# Editing a minibinder against the ribonuclease P protein

The target is the protein component of bacterial ribonuclease P.

Target sequence: MLAKDIKLSRKDNIREIIEKGTEIRSSYFVIKISPSDSDHTKFAVVVSSKISKKAVERNKLRRRIYEIIRLNLNKFSIEPAEKIVILTRSRAISASYKTLENELIKIL

Starting minibinder: SEELEILKEKIPYRFELLYMVYKTLDKKGYLTEEEKKEYKEIAKGVAEAKTVEEKKAVLKRIYRLQFILLKKEEAKRAQ

Modelled complex:
């Protein structure tokens, strides 16, 4: 693989991070954070069916958020590494790419 | 610069996250005097840092203390 994998894996117990992680809320996201022993920060993006009933819309938003993260990794100065779950809020489905990008750069 | 503007907006969010875990541990009496001192120095730095380099240094201290406190919270949950 030519680039680092930024996605949390099944072994990372994403549900526990959502339930017990430290939380930040913004207009577009709820961010859940736990500490990590790995050498780099990894992410999971969760888009609830409450956001949109259309799976194609949810998947598009999820892919867009992962793309934003990948393209802006150099702007995230997270050391030591964290496990981060990004839960979208309803406003995220109708937000522009640039709006989501700016918000994630601010938070992460 | 673009980097300065990013830091100006990011620091409040990350300091809020630090505050949340700090407050939780303080209520339970789990903070050492060294951790309390570092938190106060970080808060002063958040208010006073102006240059890119100063803001980067403050952010690095935020991340470090946050990691320490998150690990402590996790360890206390397991007891």
């Amino acid at each position: 693989m030519l680039a680092k994998d930024i996605k949390l894996s099944r072994k990372d117990n994403i549900r526990e991070i959502i339930e017990k992680g430290t939380e930040i809320r913004s207009s577009y996201f709820v961010i859940k954070i736990s500490p990590s022993d790995s050498d780099h920060t990894k992410f999971a993006v969760v888009v609830s069916s409450k956001i949109s009933k259309k799976a194609v819309e949810r998947n598009k938003l999820r892919r867009r958020i992962y793309e934003i993260i990948r393209l802006n990794l150099n702007k995230f100065s997270i050391e030591p590494a964290e496990k981060i779950v990004i839960l979208t809020r309803s406003r995220a489905i109708s937000a522009s790419y640039k709006t989501l990008e700016n918000e994630l750069i601010k938070i992460l | 610069s673009e980097e300065l503007e990013i830091l100006k907006e990011k620091i409040p969010y990350r300091f809020e996250l630090l505050y949340m875990v700090y407050k939780t541990l303080d209520k339970k009496g789990y903070l050492t005097e060294e951790e309390k001192k570092e938190y106060k120095e970080i808060a002063k730095g958040v208010a006073e840092a102006k240059t890119v380099e100063e803001k980067k240094a403050v952010l690095k201290r935020i991340y470090r203390l946050q990691f320490i406190l998150l690990k402590k919270e996790e360890a206390k949950r397991a007891q």

All structures and binding effects described here are computer predictions, not laboratory measurements.

## 1. Mutant K10L

In helix 1 of the starting design, our baseline, K10 hydrogen-bonds to the backbone of target K75 and rests against target K106 and L108. Changing it to leucine is computed to be strongly unfavorable, and the model finds no reliable binding mode. Leucine's side chain cannot donate a hydrogen bond, a likely reason for the loss.

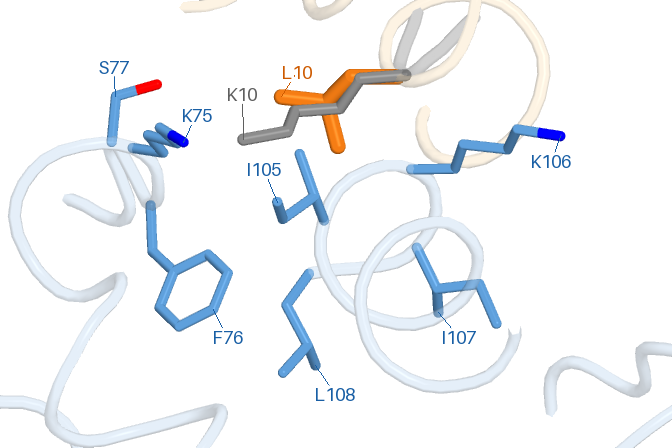
K10L overlaid on the baseline pose near target K75, K106 and L108, with the old side chain gray, the new one orange and target residues blue. These views use one predicted model apiece and draw its polar contacts as dashes; the description keeps to bonds found in a majority of the models.

## 2. Mutant L17F, R64K

Binder L17, in helix 1, lies against target T22, I24 and I33, while R64, in helix 3, only grazes target E79 and P80. Together, the edits are expected to enhance affinity greatly, and this mutant becomes the baseline.

F17 keeps the leucine's partners and adds target E23, and binder V21 now meets target T22. K64 remains peripheral. The larger ring plausibly covers the two isoleucines better, though neither edit is tested alone.

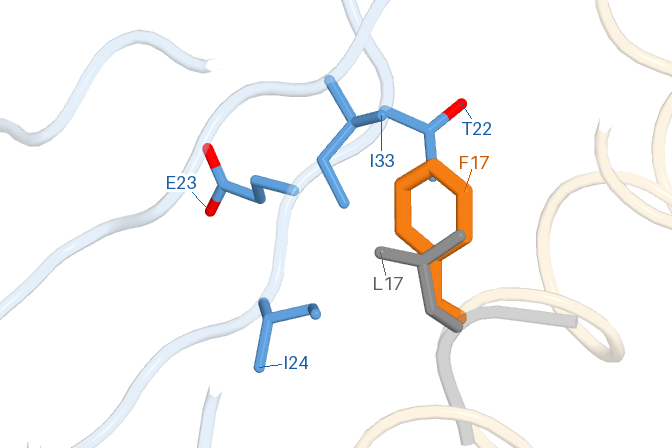
L17F beside target T22, E23, I24 and I33.

## 3. Mutant K10A

Binder K10 now hydrogen-bonds to the backbones of both target K75 and I105, still touching K106 and L108. Trimming it to alanine is expected to reduce affinity sharply. No dependable complex emerges. As with leucine, the amine is gone, which suggests this site needs a long hydrogen-bond donor.

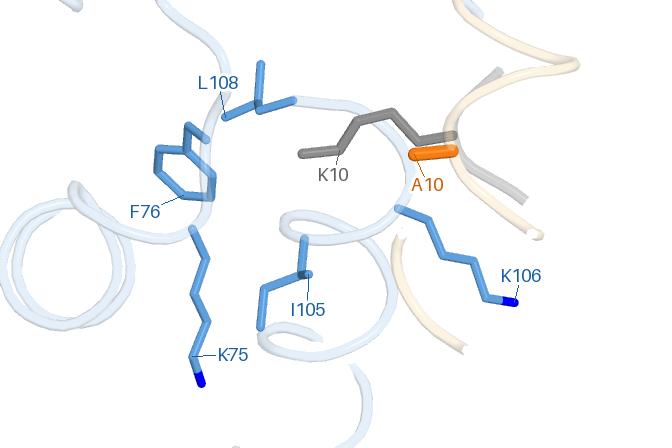
K10A near target K75, I105, K106 and L108.

## 4. Mutant E9R

E9, in the binder's helix 1, leans on target K106 and forms a salt bridge with it. The switch to arginine is computed to be unfavorable. R9 still touches K106, but attraction between opposite charges gives way to likely repulsion. Binder Y13 also loses contact with target S26.

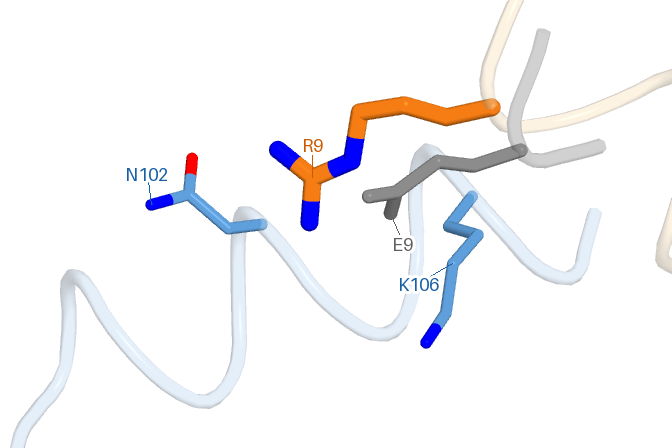
E9R with target N102 and K106.

## 5. Mutant K71P, E73F

In helix 3, binder K71 touches target P35 and makes a salt bridge with D37, while binder E73 just brushes target T22. The pair of edits is computed to be highly unfavorable, leaving the binder's placement uncertain. Proline removes the salt bridge and tends to disrupt helices, but the bulky phenylalanine may share the blame.

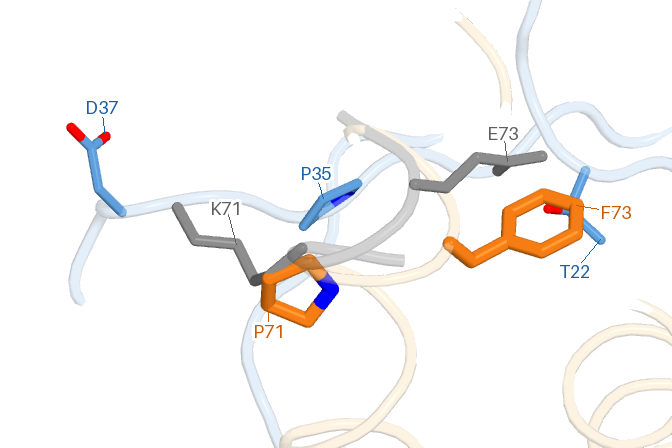
K71P and E73F with target T22, P35 and D37.

## 6. Mutant F17M, Y63S

Binder F17 covers target T22, E23, I24 and I33, and Y63, in helix 3, sits against target I78. Replacing both rings is expected to reduce affinity.

M17 reaches only the two isoleucines, and S63 merely skims target S77, E79 and P80. Binder V21 leaves target T22, although R14 gains a hydrogen bond to the backbone of target S77. Thinner packing at either edited site could explain the decline.

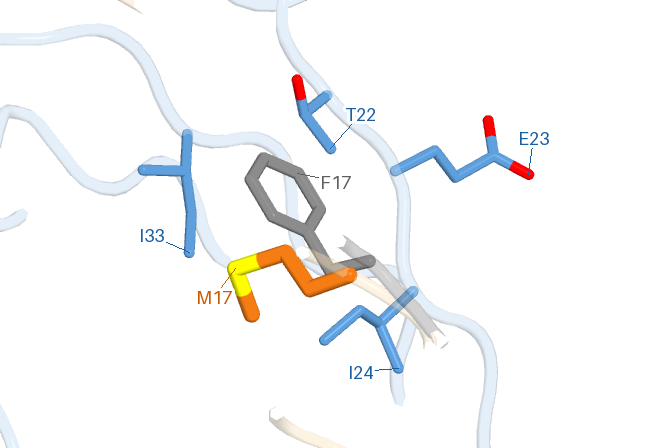
F17M beside target T22, E23, I24 and I33.

## 7. Mutant F17Y

This edit adds a hydroxyl to the binder ring that spans target T22, E23, I24 and I33. The addition is computed to be strongly unfavorable.

Y17 retains only I24 and I33. Binder I6 and E16 pick up target K75 and I24, respectively, while binder K10 stops packing against target K106 and Y13 leaves target S26. The hydroxyl may fit poorly on this largely nonpolar patch, nudging helix 1 out of position.

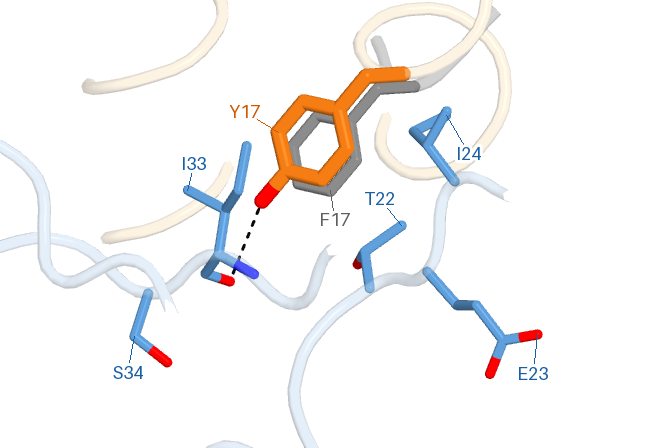
F17Y among target T22, E23, I24, I33 and S34.

## 8. Mutant R14S

From helix 1, binder R14 forms a salt bridge with target E82 and a hydrogen bond to the backbone of L108, the target's C-terminal residue. Serine here is expected to reduce affinity substantially, and the binder can no longer be placed with confidence. Short and uncharged, serine probably cannot link these two sites.

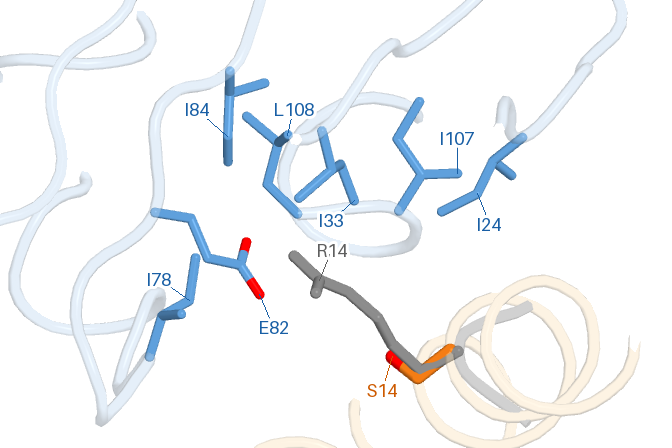
R14S overlaid on the baseline pose near target I24, E82 and L108.

## 9. Mutant Y19R

Binder Y19 belongs to helix 1 but has no consistent partner on the target. Arginine in its place is computed to be favorable and joins the baseline.

R19 has no consistent partner either, though neighboring M20 now touches target T22. Direct contacts do not explain the gain, which may reflect an indirect effect on the helix.

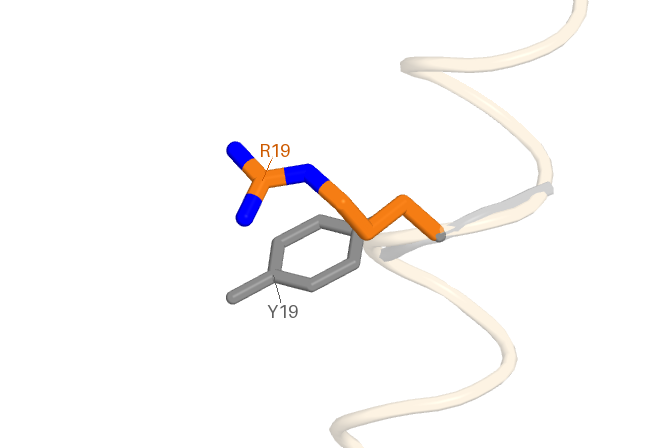
Y19R, with no target residue close enough to be drawn.

## 10. Mutant F17Q

Here glutamine replaces the binder phenylalanine lying across target T22, E23, I24 and I33. The edit is expected to reduce affinity markedly.

Q17 keeps all but E23, and binder L70 gains target T22. However, binder E9 loses its salt bridge to target K106, and K10 loses both its packing on that residue and its hydrogen bond to target I105. As with tyrosine, a polar group seems ill suited to the isoleucine patch.

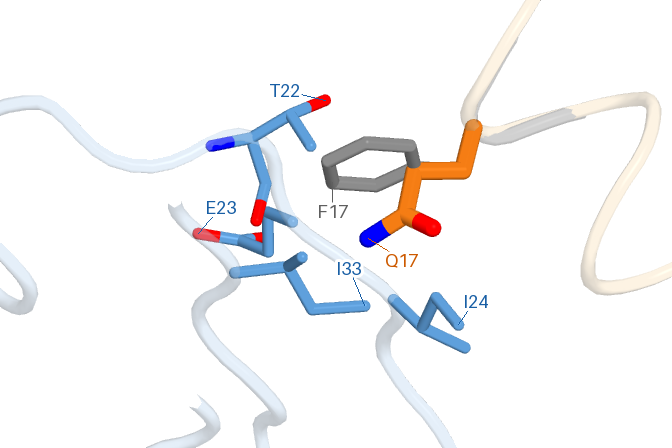
F17Q beside target T22, E23, I24 and I33.

## 11. Mutant E9A, R14Y

Binder E9 pairs with target K106, while R14 engages target E82 and the L108 backbone. Changing both is computed to be very unfavorable, with no trustworthy pose. Neither replacement can form a salt bridge. The earlier R14S result suggests that losing the arginine could suffice, but the two effects are not separated here.

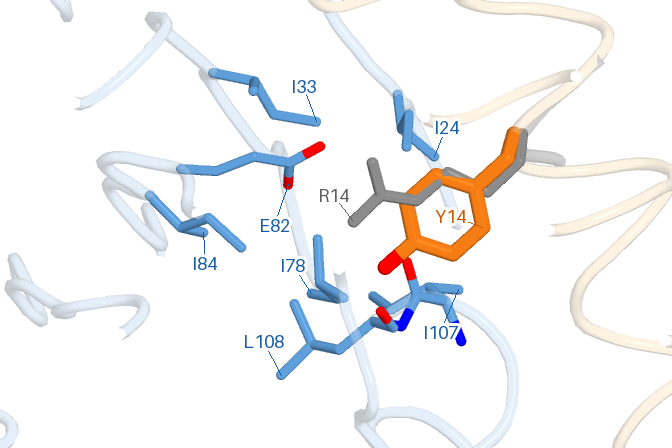
R14Y overlaid on the baseline pose near target I24, E82 and L108.

## 12. Mutant K10L, R14M

Binder K10 bonds to the backbones of target K75 and I105, and R14 to target E82 and L108. A large reduction in affinity is expected from this combination, and the model settles on no convincing complex. Leucine and methionine offer hydrocarbon surface but no charged tips, so packing alone appears insufficient around the target's C-terminus.

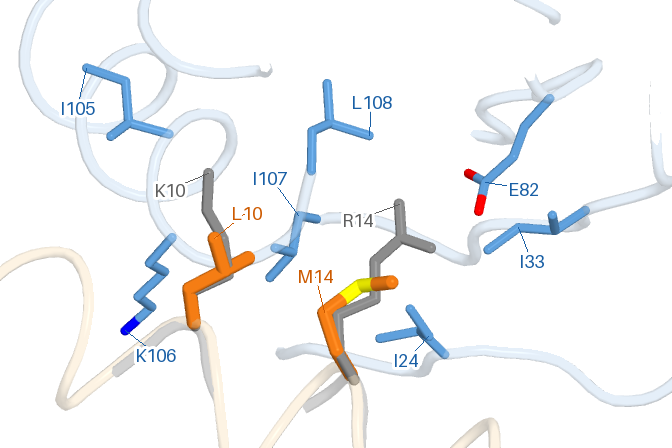
R14M and K10L overlaid on the baseline pose near target E82, I105, K106 and L108.

## 13. Mutant I6V, Q66K

Binder I6, in helix 1, rests on target I105, and Q66, in helix 3, hydrogen-bonds to target E82. These edits are computed to be strongly unfavorable, and no reliable arrangement is found. Valine shortens a nonpolar contact, while lysine, although attractive to E82 in principle, may crowd binder R14 with another positive charge. Either could be responsible.

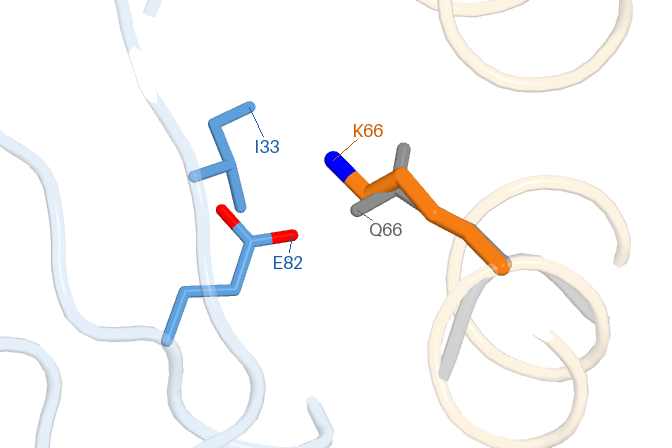
Q66K overlaid on the baseline pose near target I33 and E82.

## 14. Mutant L70M, R77H

In helix 3, binder L70 contacts target P35, and binder R77 lies against target K20. The double change is expected to reduce affinity considerably.

M70 spreads over target I33, S34 and P35, and binder Y63 gains a hydrogen bond to the backbone of target F76. H77 makes no lasting contact, and binder Y13 and M20 lose target S26 and T22, respectively. The gains may come at the expense of helix 1's fit, though the contacts give no clear cause.

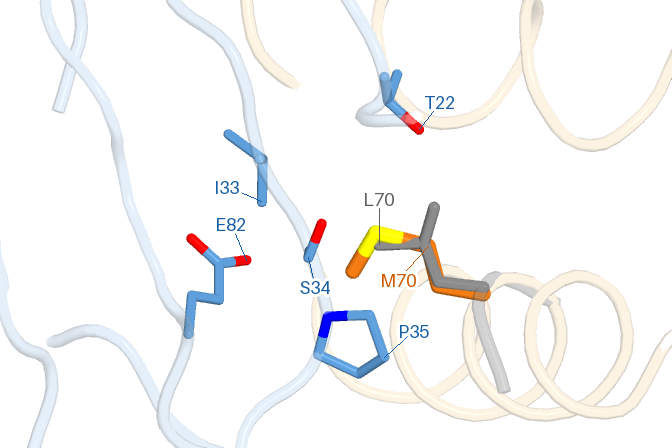
L70M beside target I33, S34 and P35.

## 15. Mutant E9M, K71R

Each position holds a salt bridge: binder E9 with target K106, and binder K71 with target D37, next to its contact with P35. The mutant is computed to be highly unfavorable.

R71 preserves both of the lysine's interactions, whereas M9 touches K106 without pairing charges. Binder K10 loses its hydrogen bond to target I105, and Y13 and M20 again leave target S26 and T22. With E9R in mind, the missing acid is the likelier cause, though it is not isolated.

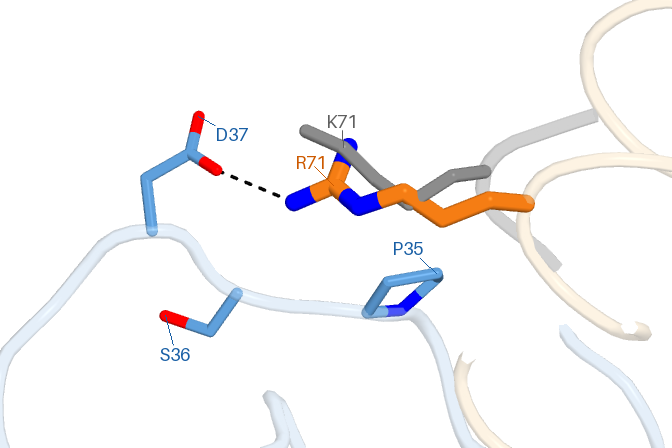
K71R with target P35, S36 and D37.

## 16. Mutant E2D, M20Q

Binder E2, at the start of helix 1, has no regular target contact, while M20, further along, rests on target T22. This pair is expected to enhance affinity, and both edits enter the baseline.

D2 still has no partner. Q20 keeps T22 and adds a hydrogen bond to the backbone of target E23, and binder E73 gains a salt bridge with target K20. Glutamine's amide plausibly suits this exposed backbone, although E2D may contribute too.

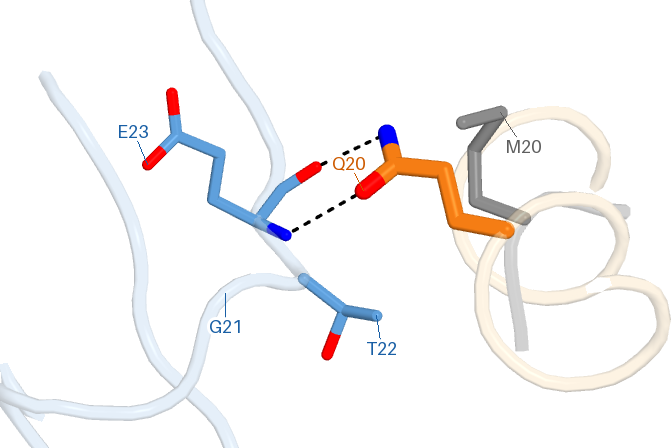
M20Q beside target G21, T22 and E23.

## 17. Mutant R14K

Binder R14 now lies against target I24 as well as bonding to E82 and the L108 backbone. Lysine, which has the same charge, is computed to be strongly unfavorable and yields no credible binding mode. Positive charge alone seems inadequate: arginine's longer reach and broad guanidinium group probably let it hold both polar partners at once.

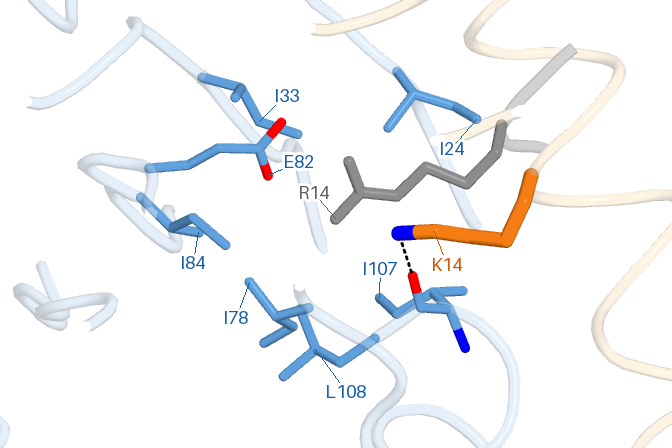
R14K among target I24, E82, I107 and L108.

## 18. Mutant V21Y, Y63F

Binder V21, in helix 1, touches target T22, and Y63, in helix 3, touches target I78. The edits are expected to reduce affinity steeply, leaving the complex poorly defined. Tyrosine may be too bulky at position 21, or the hydroxyl at 63 may matter in a way its contacts do not reveal.

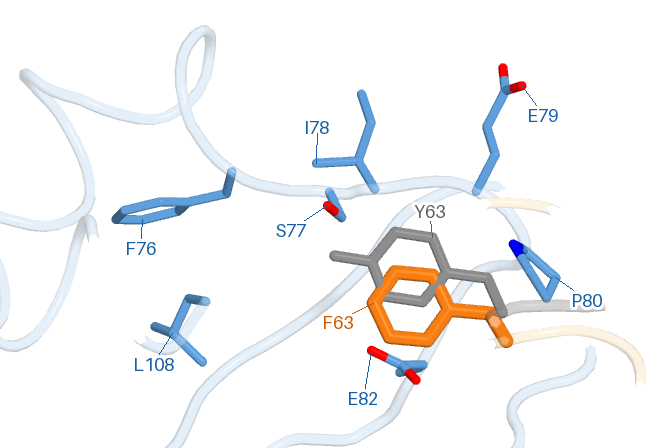
Y63F near target S77, I78, E79 and P80.

## What this target wants

The best design is mutant 16, which carries E2D, L17F, Y19R, M20Q and R64K. It has a confidently predicted interface and is expected to have much higher affinity than the starting design.

Final minibinder: SDELEILKEKIPYRFEFLRQVYKTLDKKGYLTEEEKKEYKEIAKGVAEAKTVEEKKAVLKRIYKLQFILLKKEEAKRAQ

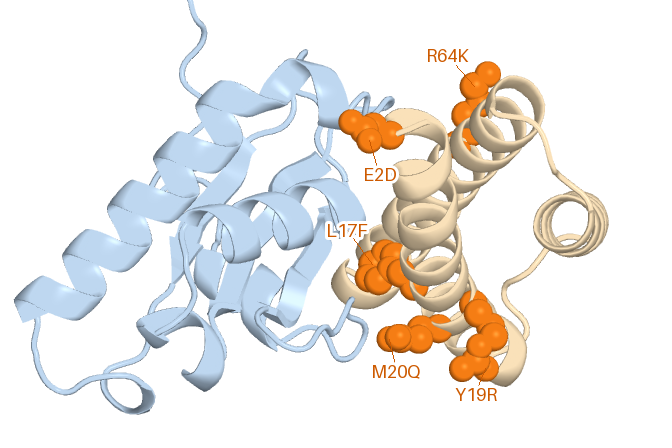
The final complex, with the target pale blue, the binder pale orange and side chains that differ from the start as orange spheres.

The predictions favor three charged residues in binder helix 1: arginine at 14 to link target E82 and L108, lysine at 10 to bond to the backbones of target K75 and I105, and glutamate at 9 opposite target K106. They also favor phenylalanine at 17 over the target's I24 and I33. Glutamine at 20, beside the target's E23 backbone, has support only as part of a double edit. Binder I6 and Y13 add packing against target I105 and I107, respectively.

In helix 3, the favored design keeps Y63 on target I78, Q66 bonded to target E82, F67 and L70 around target P35, and K71 paired with target D37. The evidence is weaker here, since none of these positions is changed alone.

The predictions argue against nonpolar replacements at binder position 10, even a conservative swap at 14, a positive charge at 9, and polar groups at 17.